The target is a DUF465 domain-containing protein from Enterococcus, possibly one domain of it: MTTEFEVKMKQLHDKYGNLTLEERKAMRECLRKRYPLTFRRTESLKHDIVRLEAKRTQLELDGKHETDLSEVEKKVLEKKEAFLKLLVEVKKKEERR

The starting antibody Fv, numbered sequentially along each chain, is: VH: EVQLVESGGGLVKPGGSLKLSCTASGFNIGDYSFSWVRQTPEKRLEWVAFIYAKDGAKYYPDTVKGRFTISRDNAENTLYLQMSSLKSEDTAIYYCARVYRGLFLYWGLGTTLTVSS VL: DIQMTQSPSSLSASLGGRVTITCKASQDIMGFLAWYQHKPGKGPRLLIHYAGYLAPGIPSRFSGSGSGRDYSFSISNLEPEDVATYYCLQIFHGSSFGAGTKLELK

This is the structural model for those sequences.
Amino acid sequence: MTTEFEVKMKQLHDKYGNLTLEERKAMRECLRKRYPLTFRRTESLKHDIVRLEAKRTQLELDGKHETDLSEVEKKVLEKKEAFLKLLVEVKKKEERR
Amino acid sequence: EVQLVESGGGLVKPGGSLKLSCTASGFNIGDYSFSWVRQTPEKRLEWVAFIYAKDGAKYYPDTVKGRFTISRDNAENTLYLQMSSLKSEDTAIYYCARVYRGLFLYWGLGTTLTVSS
Amino acid sequence: DIQMTQSPSSLSASLGGRVTITCKASQDIMGFLAWYQHKPGKGPRLLIHYAGYLAPGIPSRFSGSGSGRDYSFSISNLEPEDVATYYCLQIFHGSSFGAGTKLELK
């Protein structure tokens, strides 16, 4: 364990699971076709995560202030958790079909 | 000012060994992750070694695993790449790079290894 | 392992012109992609991170875009200093470079 962020990210993956490459492809297609509102939300969360990761990188390149970095990291974890929760919800719905 | 300077490249015969050095200035190498990245004569870039910042965990692609070893000496502020059982396909320009979350943010100028009979 | 297919392998363009280079990933990399410039005798230089964000000091004539598996990099108003080899890098799972694109001026 090298940082608090990495520990928390691993905990999210342990709690909500990891999809294989093929499962990710199938999940995205399922969302696009069968769950259009959830698809919009998950795509929005992906874009938010990219924006926040880019901000983390920019802070590092600019000689960041540690408080600013910690705030961005918290937002990344929040968006990732929201994303993973939506995937679990859809997976449960598909299992009922 | 962040600077990385590689050294130790040269001409080696197949099966030989060579140790590259990368001396850092402007920061302490113990605080950061590093990679050795090479550019082949075909102009492909590929990483060949990685060391995590504080725990020192080391990673290698299968192409060099068992033959290359990354290490560091925090007192000398120097990163090393020990290479053995060298093959002609190891011929390349070798760069050390400081890594942040998979991105290579700062690079040296490179040192050239030629493996030829 | 994520494969990056970079196209074209080389290209030639006129001063003041515009060029576009593409990279296609073997799987969705969610925008976790960077672009590098490499000139002989120097280390590679980070131009763009996370698909479309310019690194500090990089002129705005460099741009990037894309999502999913498909990414583009463009240079407008080409200058002589832009002669270089350009690489994409995915950082979604591990790190892997595209094969590179050699840019020459006509």

All structures and binding outcomes here are computed predictions, with no experiment behind them.

Light His49, a framework residue, rests against target Ala54 and Thr57 and hydrogen-bonds to Gln58. Can you say whether mutating His49 to Asn raises predicted binding? It doesn't; it lowers it sharply. The variant cannot be placed reliably on the target, so its contacts are unknown. Asn can also form hydrogen bonds, but it probably lacks the reach and flat surface of the ring.

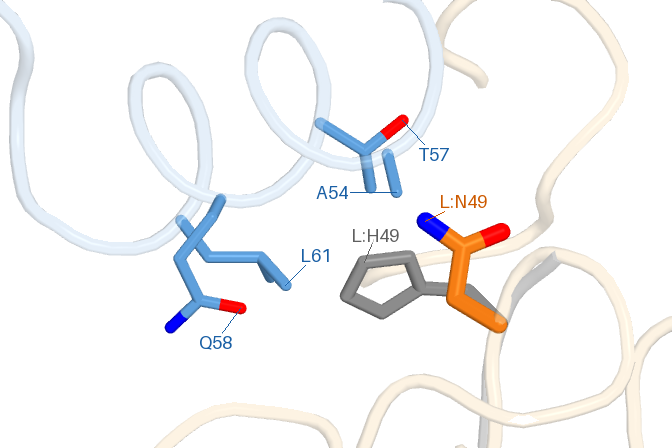
Light His49 to Asn, overlaid on the earlier design's pose near target Ala54, Thr57 and Gln58, with the old side chain gray, the new one orange and target residues blue. Each close-up shows one of several predicted models, with close polar atoms joined by dashes; the description keeps to bonds found in a majority of the models.

Heavy Arg98 forms a salt bridge with target Glu60, heavy Arg101 pairs with Glu53 while lying against the like-charged Arg56, and light Phe92 grazes Arg24. Is the binder predicted to bind better with heavy Arg98 to Lys, heavy Arg101 to Leu and light Phe92 to Met? No, worse. Lys98 keeps its bridge and Met92 still only grazes, while Leu101 touches target Arg56 but cannot pair with Glu53. That lost pairing is a plausible cause, though the mutations are not separated.

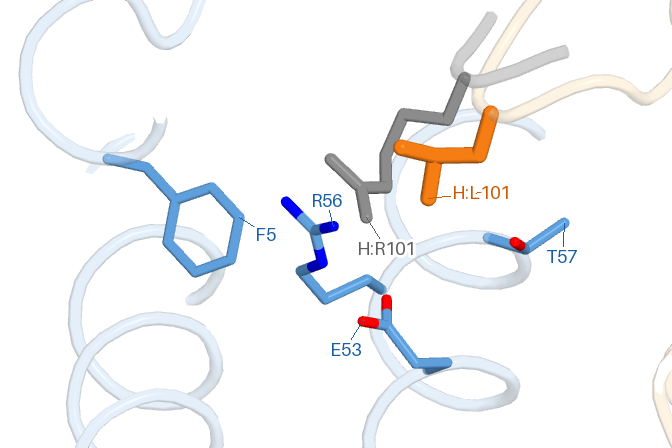
Heavy Arg101 to Leu, with target Phe5, Glu53, Arg56 and Thr57.

Light Phe92, in CDR-L3, makes only glancing contact with target Arg24. Is predicted binding better after Phe92 to Tyr, or not? Better, yes. Tyr92 settles against target Leu21, as does light Ile2, and light Asp28 meets target Arg28, although it also nears the like-charged Glu43. A ring with a polar tip seems to suit this mix of hydrophobic and charged side chains. The variant becomes the running best.

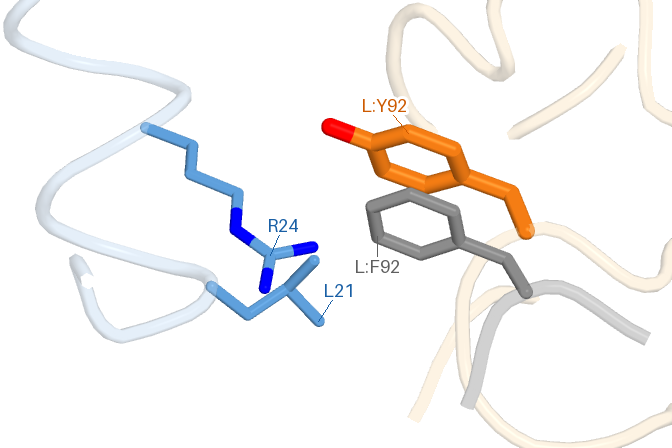
Light Phe92 to Tyr, with target Leu21 and Arg24.

Heavy Lys58 has no lasting target contact, light Met30 lies along target Lys46, and light Ala55 brushes Gln58 and Leu61. Does a variant with heavy Lys58 to Thr, light Met30 to Glu and light Ala55 to Pro outperform the running best at predicted binding? Yes, it outperforms. Glu30 adds a salt bridge to target Lys46, Pro55 sits against Leu61, and the light Leu54 backbone hydrogen-bonds to Gln58. Thr58 makes no steady contact. Charge pairing and a snugger CDR-L2 may both help, but neither is tested alone. All three mutations are carried forward.

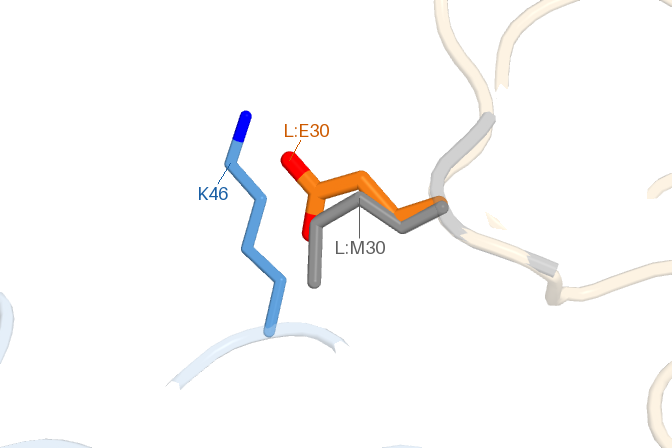
Light Met30 to Glu, with target Lys46.

Heavy Asp55, in CDR-H2, just reaches target Thr2. Does the Asp55 to Tyr variant enhance predicted binding? No, binding is essentially unaltered. Tyr55 finds no steady partner, and heavy Tyr52 loses a hydrogen bond to target Glu6. This edge of the interface appears to contribute little, and Asp55 stays.

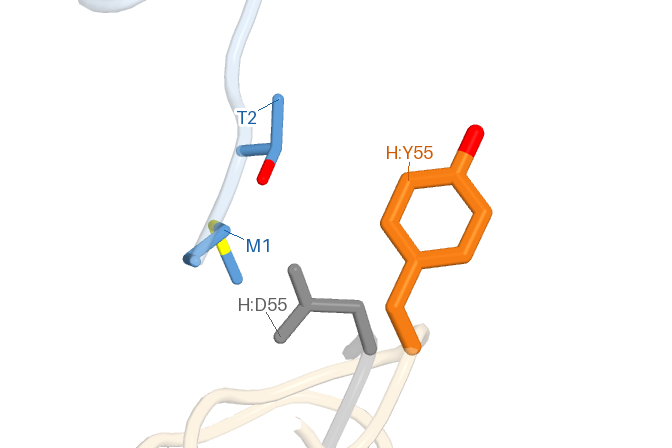
Heavy Asp55 to Tyr, with target Met1 and Thr2.

Does mutating heavy Asp55 to Ile, at that same marginal contact with target Thr2, disrupt the predicted association? No, association is about the same. Ile55 touches target Met1, and the bond from heavy Tyr52 to Glu6 again disappears. A hydrophobic contact with a probably mobile chain end may be worth little. The running best is unchanged.

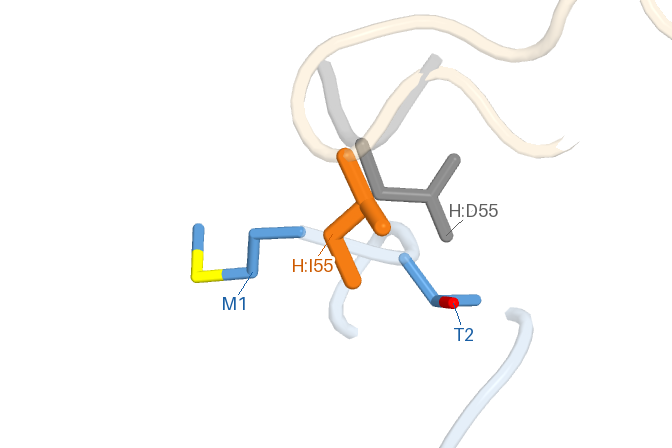
Heavy Asp55 to Ile, with target Met1 and Thr2.

Heavy Tyr100 covers target Thr57 and Glu60, light Asp28 forms salt bridges with Arg28 and Lys46, and light Leu54 bonds to Gln58 through its backbone. Can you say whether heavy Tyr100 to Arg, light Asp28 to Ala and light Leu54 to Ile together raise predicted binding? They don't; they lower it. Arg100 pairs with target Glu60 and Glu73 but crowds the positive Arg56, and heavy Arg101 loses its hold on Glu53 and Arg56. Ala28 gives up its contacts, while Ile54 keeps the backbone bond. The new salt bridges apparently fail to repay what is lost.

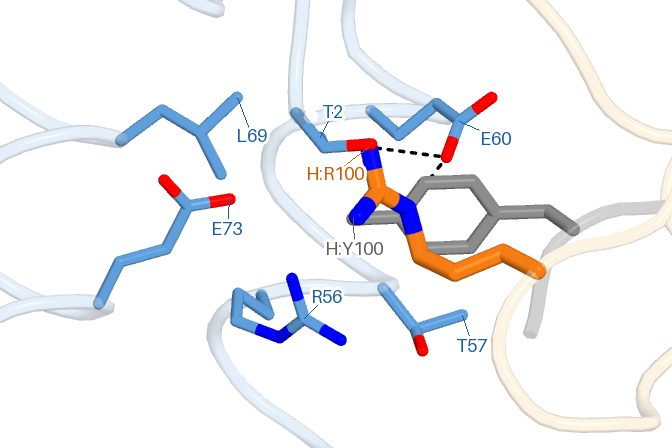
Heavy Tyr100 to Arg, with target Arg56, Thr57, Glu60 and Glu73 among the residues drawn.

Heavy Leu103, in CDR-H3, leans on target Thr57. Is the binder predicted to bind better with Leu103 to Ser? No, far worse. No dependable bound arrangement emerges. A small polar side chain may leave a gap beside the threonine or fail to support the loop's shape.

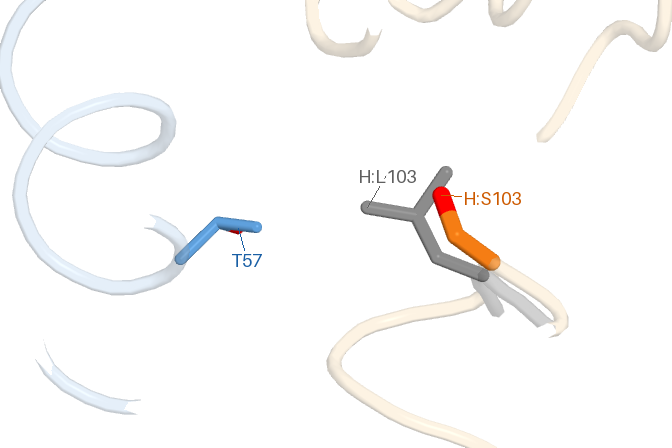
Heavy Leu103 to Ser, overlaid on the earlier design's pose beside target Thr57.

Heavy Arg101 pairs with target Glu53 beside Arg56, heavy Leu105 touches Leu61, and light Gly31 skims Val50. Is predicted binding better after heavy Arg101 to Tyr, heavy Leu105 to Phe and light Gly31 to Leu, or not? It is much worse. Tyr101 reaches target Thr2, Phe5, Glu6 and Arg56, Phe105 spreads over Thr57, Glu60 and Leu61, and Leu31 meets Val50. Yet the Glu53 bridge is gone, as is the one between heavy Arg98 and target Glu60. The added bulk may shift the binder away from its charge partners, though no single mutation can be blamed.

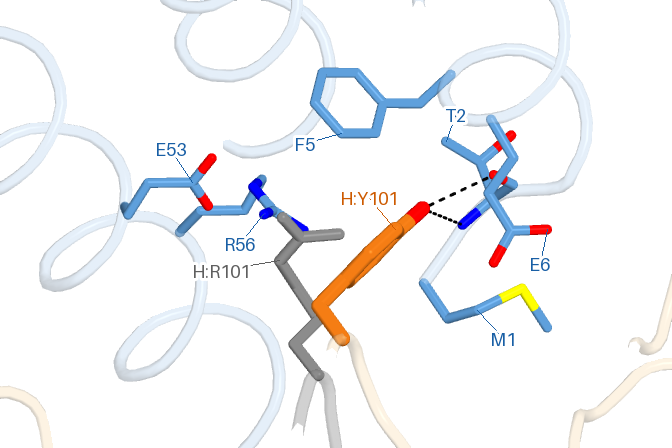
Heavy Arg101 to Tyr, with target Thr2, Phe5, Glu6, Glu53 and Arg56 among the residues drawn.

Light Tyr53, in CDR-L2, lies over target Ala54. Does the Tyr53 to Gln variant outperform the running best at predicted binding? No, it underperforms. Gln53 still touches the alanine, but light Asp28 loses its salt bridge to target Lys46. A broad ring probably covers this small hydrophobic spot and steadies the light chain better than a flexible amide does.

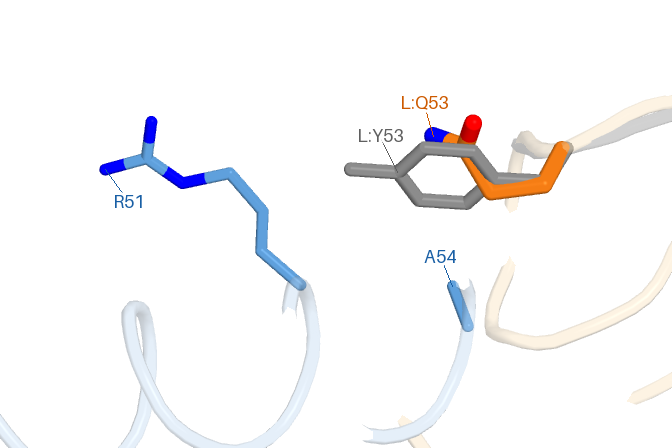
Light Tyr53 to Gln, with target Arg51 and Ala54.

Heavy Tyr52, in CDR-H2, hydrogen-bonds to target Glu6. Does the Tyr52 to Phe variant enhance predicted binding? No, binding is about level. Without the hydroxyl, the ring has no steady target contact. The bond seems dispensable, perhaps because water can replace it. Tyr52 is retained.

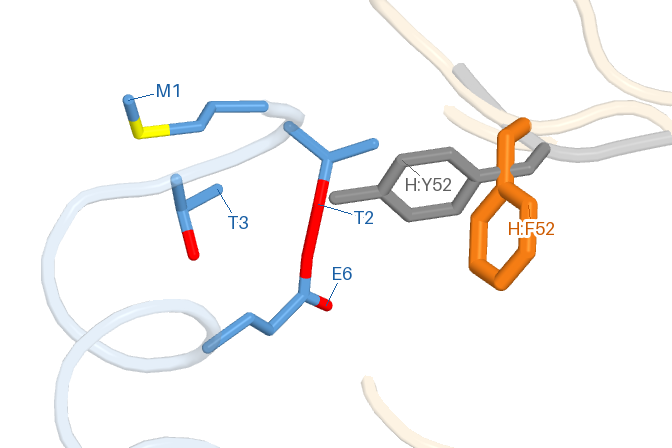
Heavy Tyr52 to Phe, with target Met1, Thr2, Thr3 and Glu6.

Light Phe32 rests on target Val50 and Glu53, light Leu54 makes its backbone bond to Gln58, and light Pro55 contacts Leu61. Do Phe32 to Val, Leu54 to Ile and Pro55 to Leu together disrupt the predicted association? Yes, severely. Ile54 and Leu55 preserve the old contacts, but Val32 no longer holds the target. Heavy Arg98 also loses target Glu60, and heavy Leu103 loses Thr57. The missing aromatic ring is a likely cause, although removing the proline could also loosen CDR-L2.

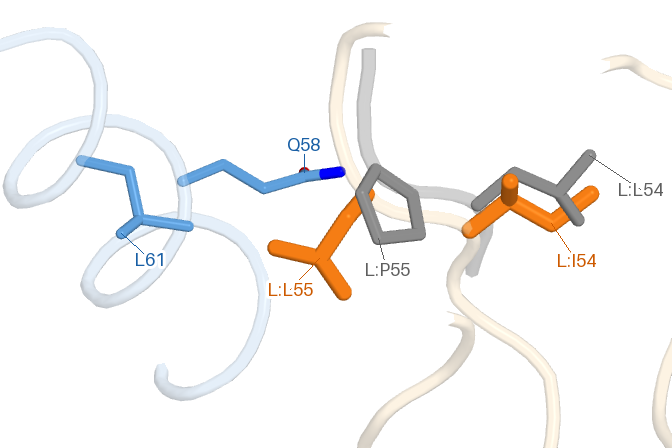
Light Pro55 to Leu and Leu54 to Ile, with target Gln58 and Leu61.

Heavy Tyr52 offers its hydroxyl to the acidic target Glu6. Can you say whether Tyr52 to Arg raises predicted binding? It doesn't; binding is flat. Arg52 forms no lasting salt bridge, while light Gln27 gains a hydrogen bond to the backbone of target Leu21. As with Phe, position 52 seems to matter little, and the mutation is not kept.

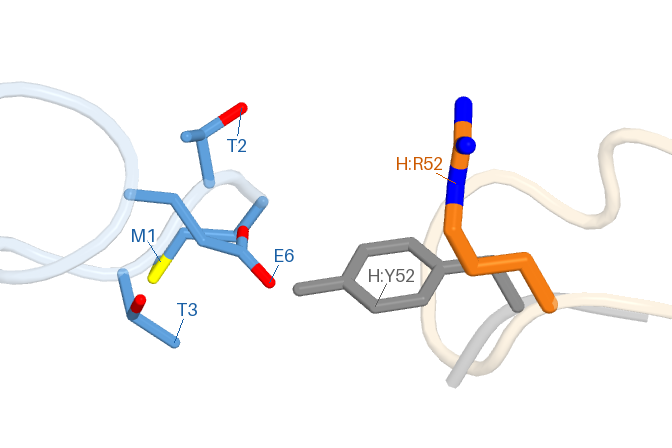
Heavy Tyr52 to Arg, with target Met1, Thr2, Thr3 and Glu6.

Light Tyr50, in CDR-L2, spans target Val50, Glu53 and Ala54. Is the binder predicted to bind better with Tyr50 to Leu? No, worse. Leu50 keeps target Glu53 and Ala54 but misses Val50, and heavy Leu103 slips off Thr57. A branched side chain probably fits this stretch of helix less well than a flat ring.

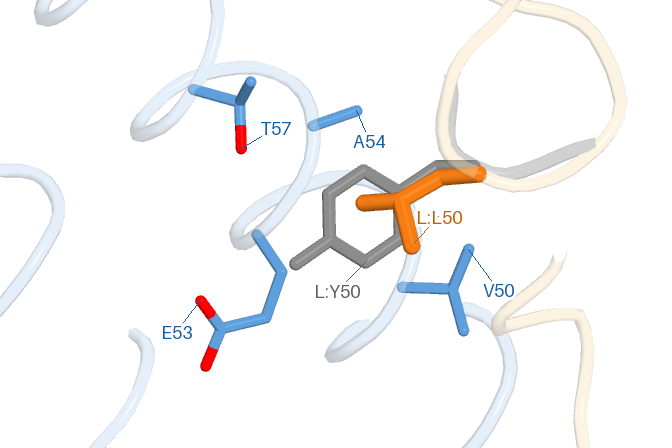
Light Tyr50 to Leu, with target Val50, Glu53, Ala54 and Thr57.

Is predicted binding better after light Tyr50 to His, at the same spot over target Val50, Glu53 and Ala54, or not? Better, yes. His50 keeps those contacts and adds target Thr57, although light His49 no longer presses against Gln58. The smaller ring may nestle closer to the helix while retaining the flat face that Leu lacks. This variant is the new running best.

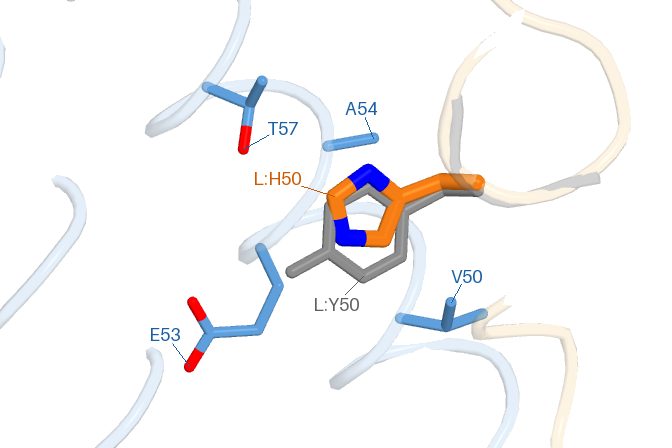
Light Tyr50 to His, with target Val50, Glu53, Ala54 and Thr57.

Heavy Tyr52 bonds to target Glu6, light Gly31 skims Val50, and light His50 touches Val50, Glu53, Ala54 and Thr57. Does a variant with heavy Tyr52 to Arg, light Gly31 to Ala and light His50 to Tyr outperform the running best at predicted binding? No, it underperforms. Ala31 meets target Val50, but Arg52 finds no partner and Tyr50 misses Thr57. Light Asp28 loses its bridge to target Lys46, and light Tyr92 its hydrogen bond to Arg24. Since Arg52 alone was neutral, undoing the gain from His50 probably explains some of the drop; Ala31's share is unknown.

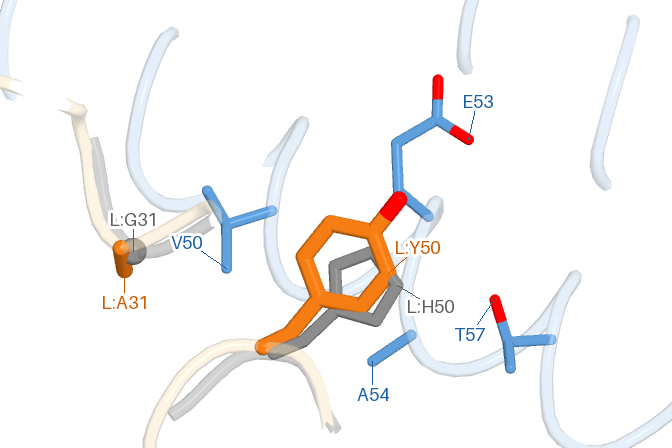
Light His50 to Tyr and Gly31 to Ala, with target Val50, Glu53, Ala54 and Thr57.

Light Tyr92 lies against target Leu21 and hydrogen-bonds to Arg24. Does the Tyr92 to Glu variant enhance predicted binding? No, it reduces binding. Glu92 forms a salt bridge with target Arg24 but abandons Leu21. Taken with the weaker showing of Phe here, this suggests that the position needs both a ring and a polar tip.

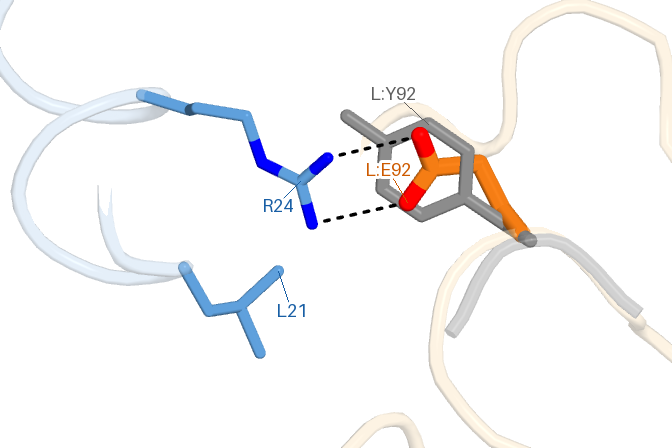
Light Tyr92 to Glu, with target Leu21 and Arg24.

Light Leu54 hydrogen-bonds to target Gln58 through its backbone. Does Leu54 to His disrupt the predicted association? No, association is essentially unaffected. His54 makes the same bond, as Ile did, so the side chain probably matters little. Leu54 stays.

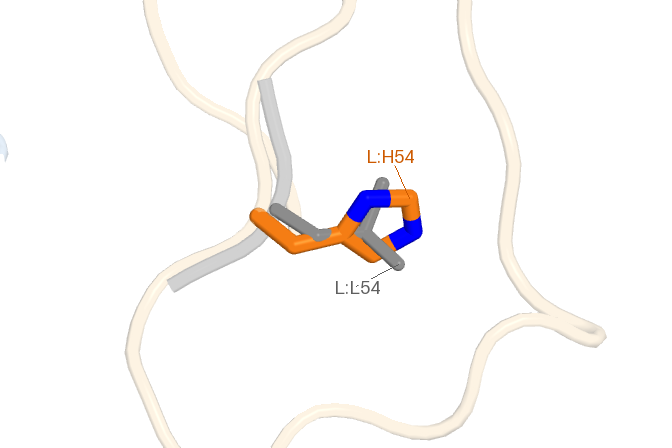
Light Leu54 to His, with no target residue near enough to be drawn.

The best design overall carries heavy Lys58 to Thr and light Met30 to Glu, Tyr50 to His, Ala55 to Pro and Phe92 to Tyr. It has a confidently modelled interface and is predicted to bind far better than the start.

Its sequence is: VH: EVQLVESGGGLVKPGGSLKLSCTASGFNIGDYSFSWVRQTPEKRLEWVAFIYAKDGATYYPDTVKGRFTISRDNAENTLYLQMSSLKSEDTAIYYCARVYRGLFLYWGLGTTLTVSS VL: DIQMTQSPSSLSASLGGRVTITCKASQDIEGFLAWYQHKPGKGPRLLIHHAGYLPPGIPSRFSGSGSGRDYSFSISNLEPEDVATYYCLQIYHGSSFGAGTKLELK

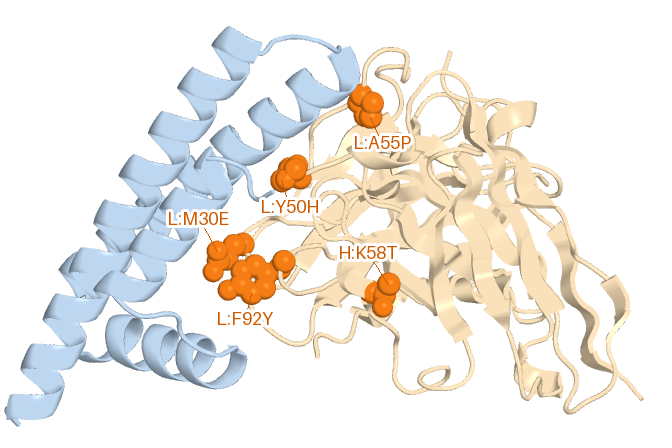
The final complex, with the target pale blue, the binder pale orange and side chains that differ from the start shown as orange spheres.

The predictions favor a binder that lays flat rings along the target helix at Val50, Glu53, Ala54 and Thr57. Light His49, His50 and Tyr53 each do better than their tested replacements, and light Phe32 and heavy Tyr100 look worth keeping, though they change only alongside other mutations. Heavy Leu103 also appears important, even though its contact with target Thr57 is not steady in the final model. Light Pro55 and heavy Leu105 give target Leu61 hydrophobic partners, and light Tyr92 serves both Leu21 and Arg24.

Around this core, the predictions favor matched charges, on evidence from combined mutations: acidic light Asp28 and Glu30 facing target Arg28 and Lys46, and basic heavy Arg98 and Arg101 facing Glu60 and Glu53. They disfavor shrinking light His49 or heavy Leu103, trading a well-seated ring for a salt bridge, and adding bulk at the expense of existing charge pairs. The substitutions tried at heavy 52 and 55, near the target's N-terminus, and His at light 54 bring no predicted gain.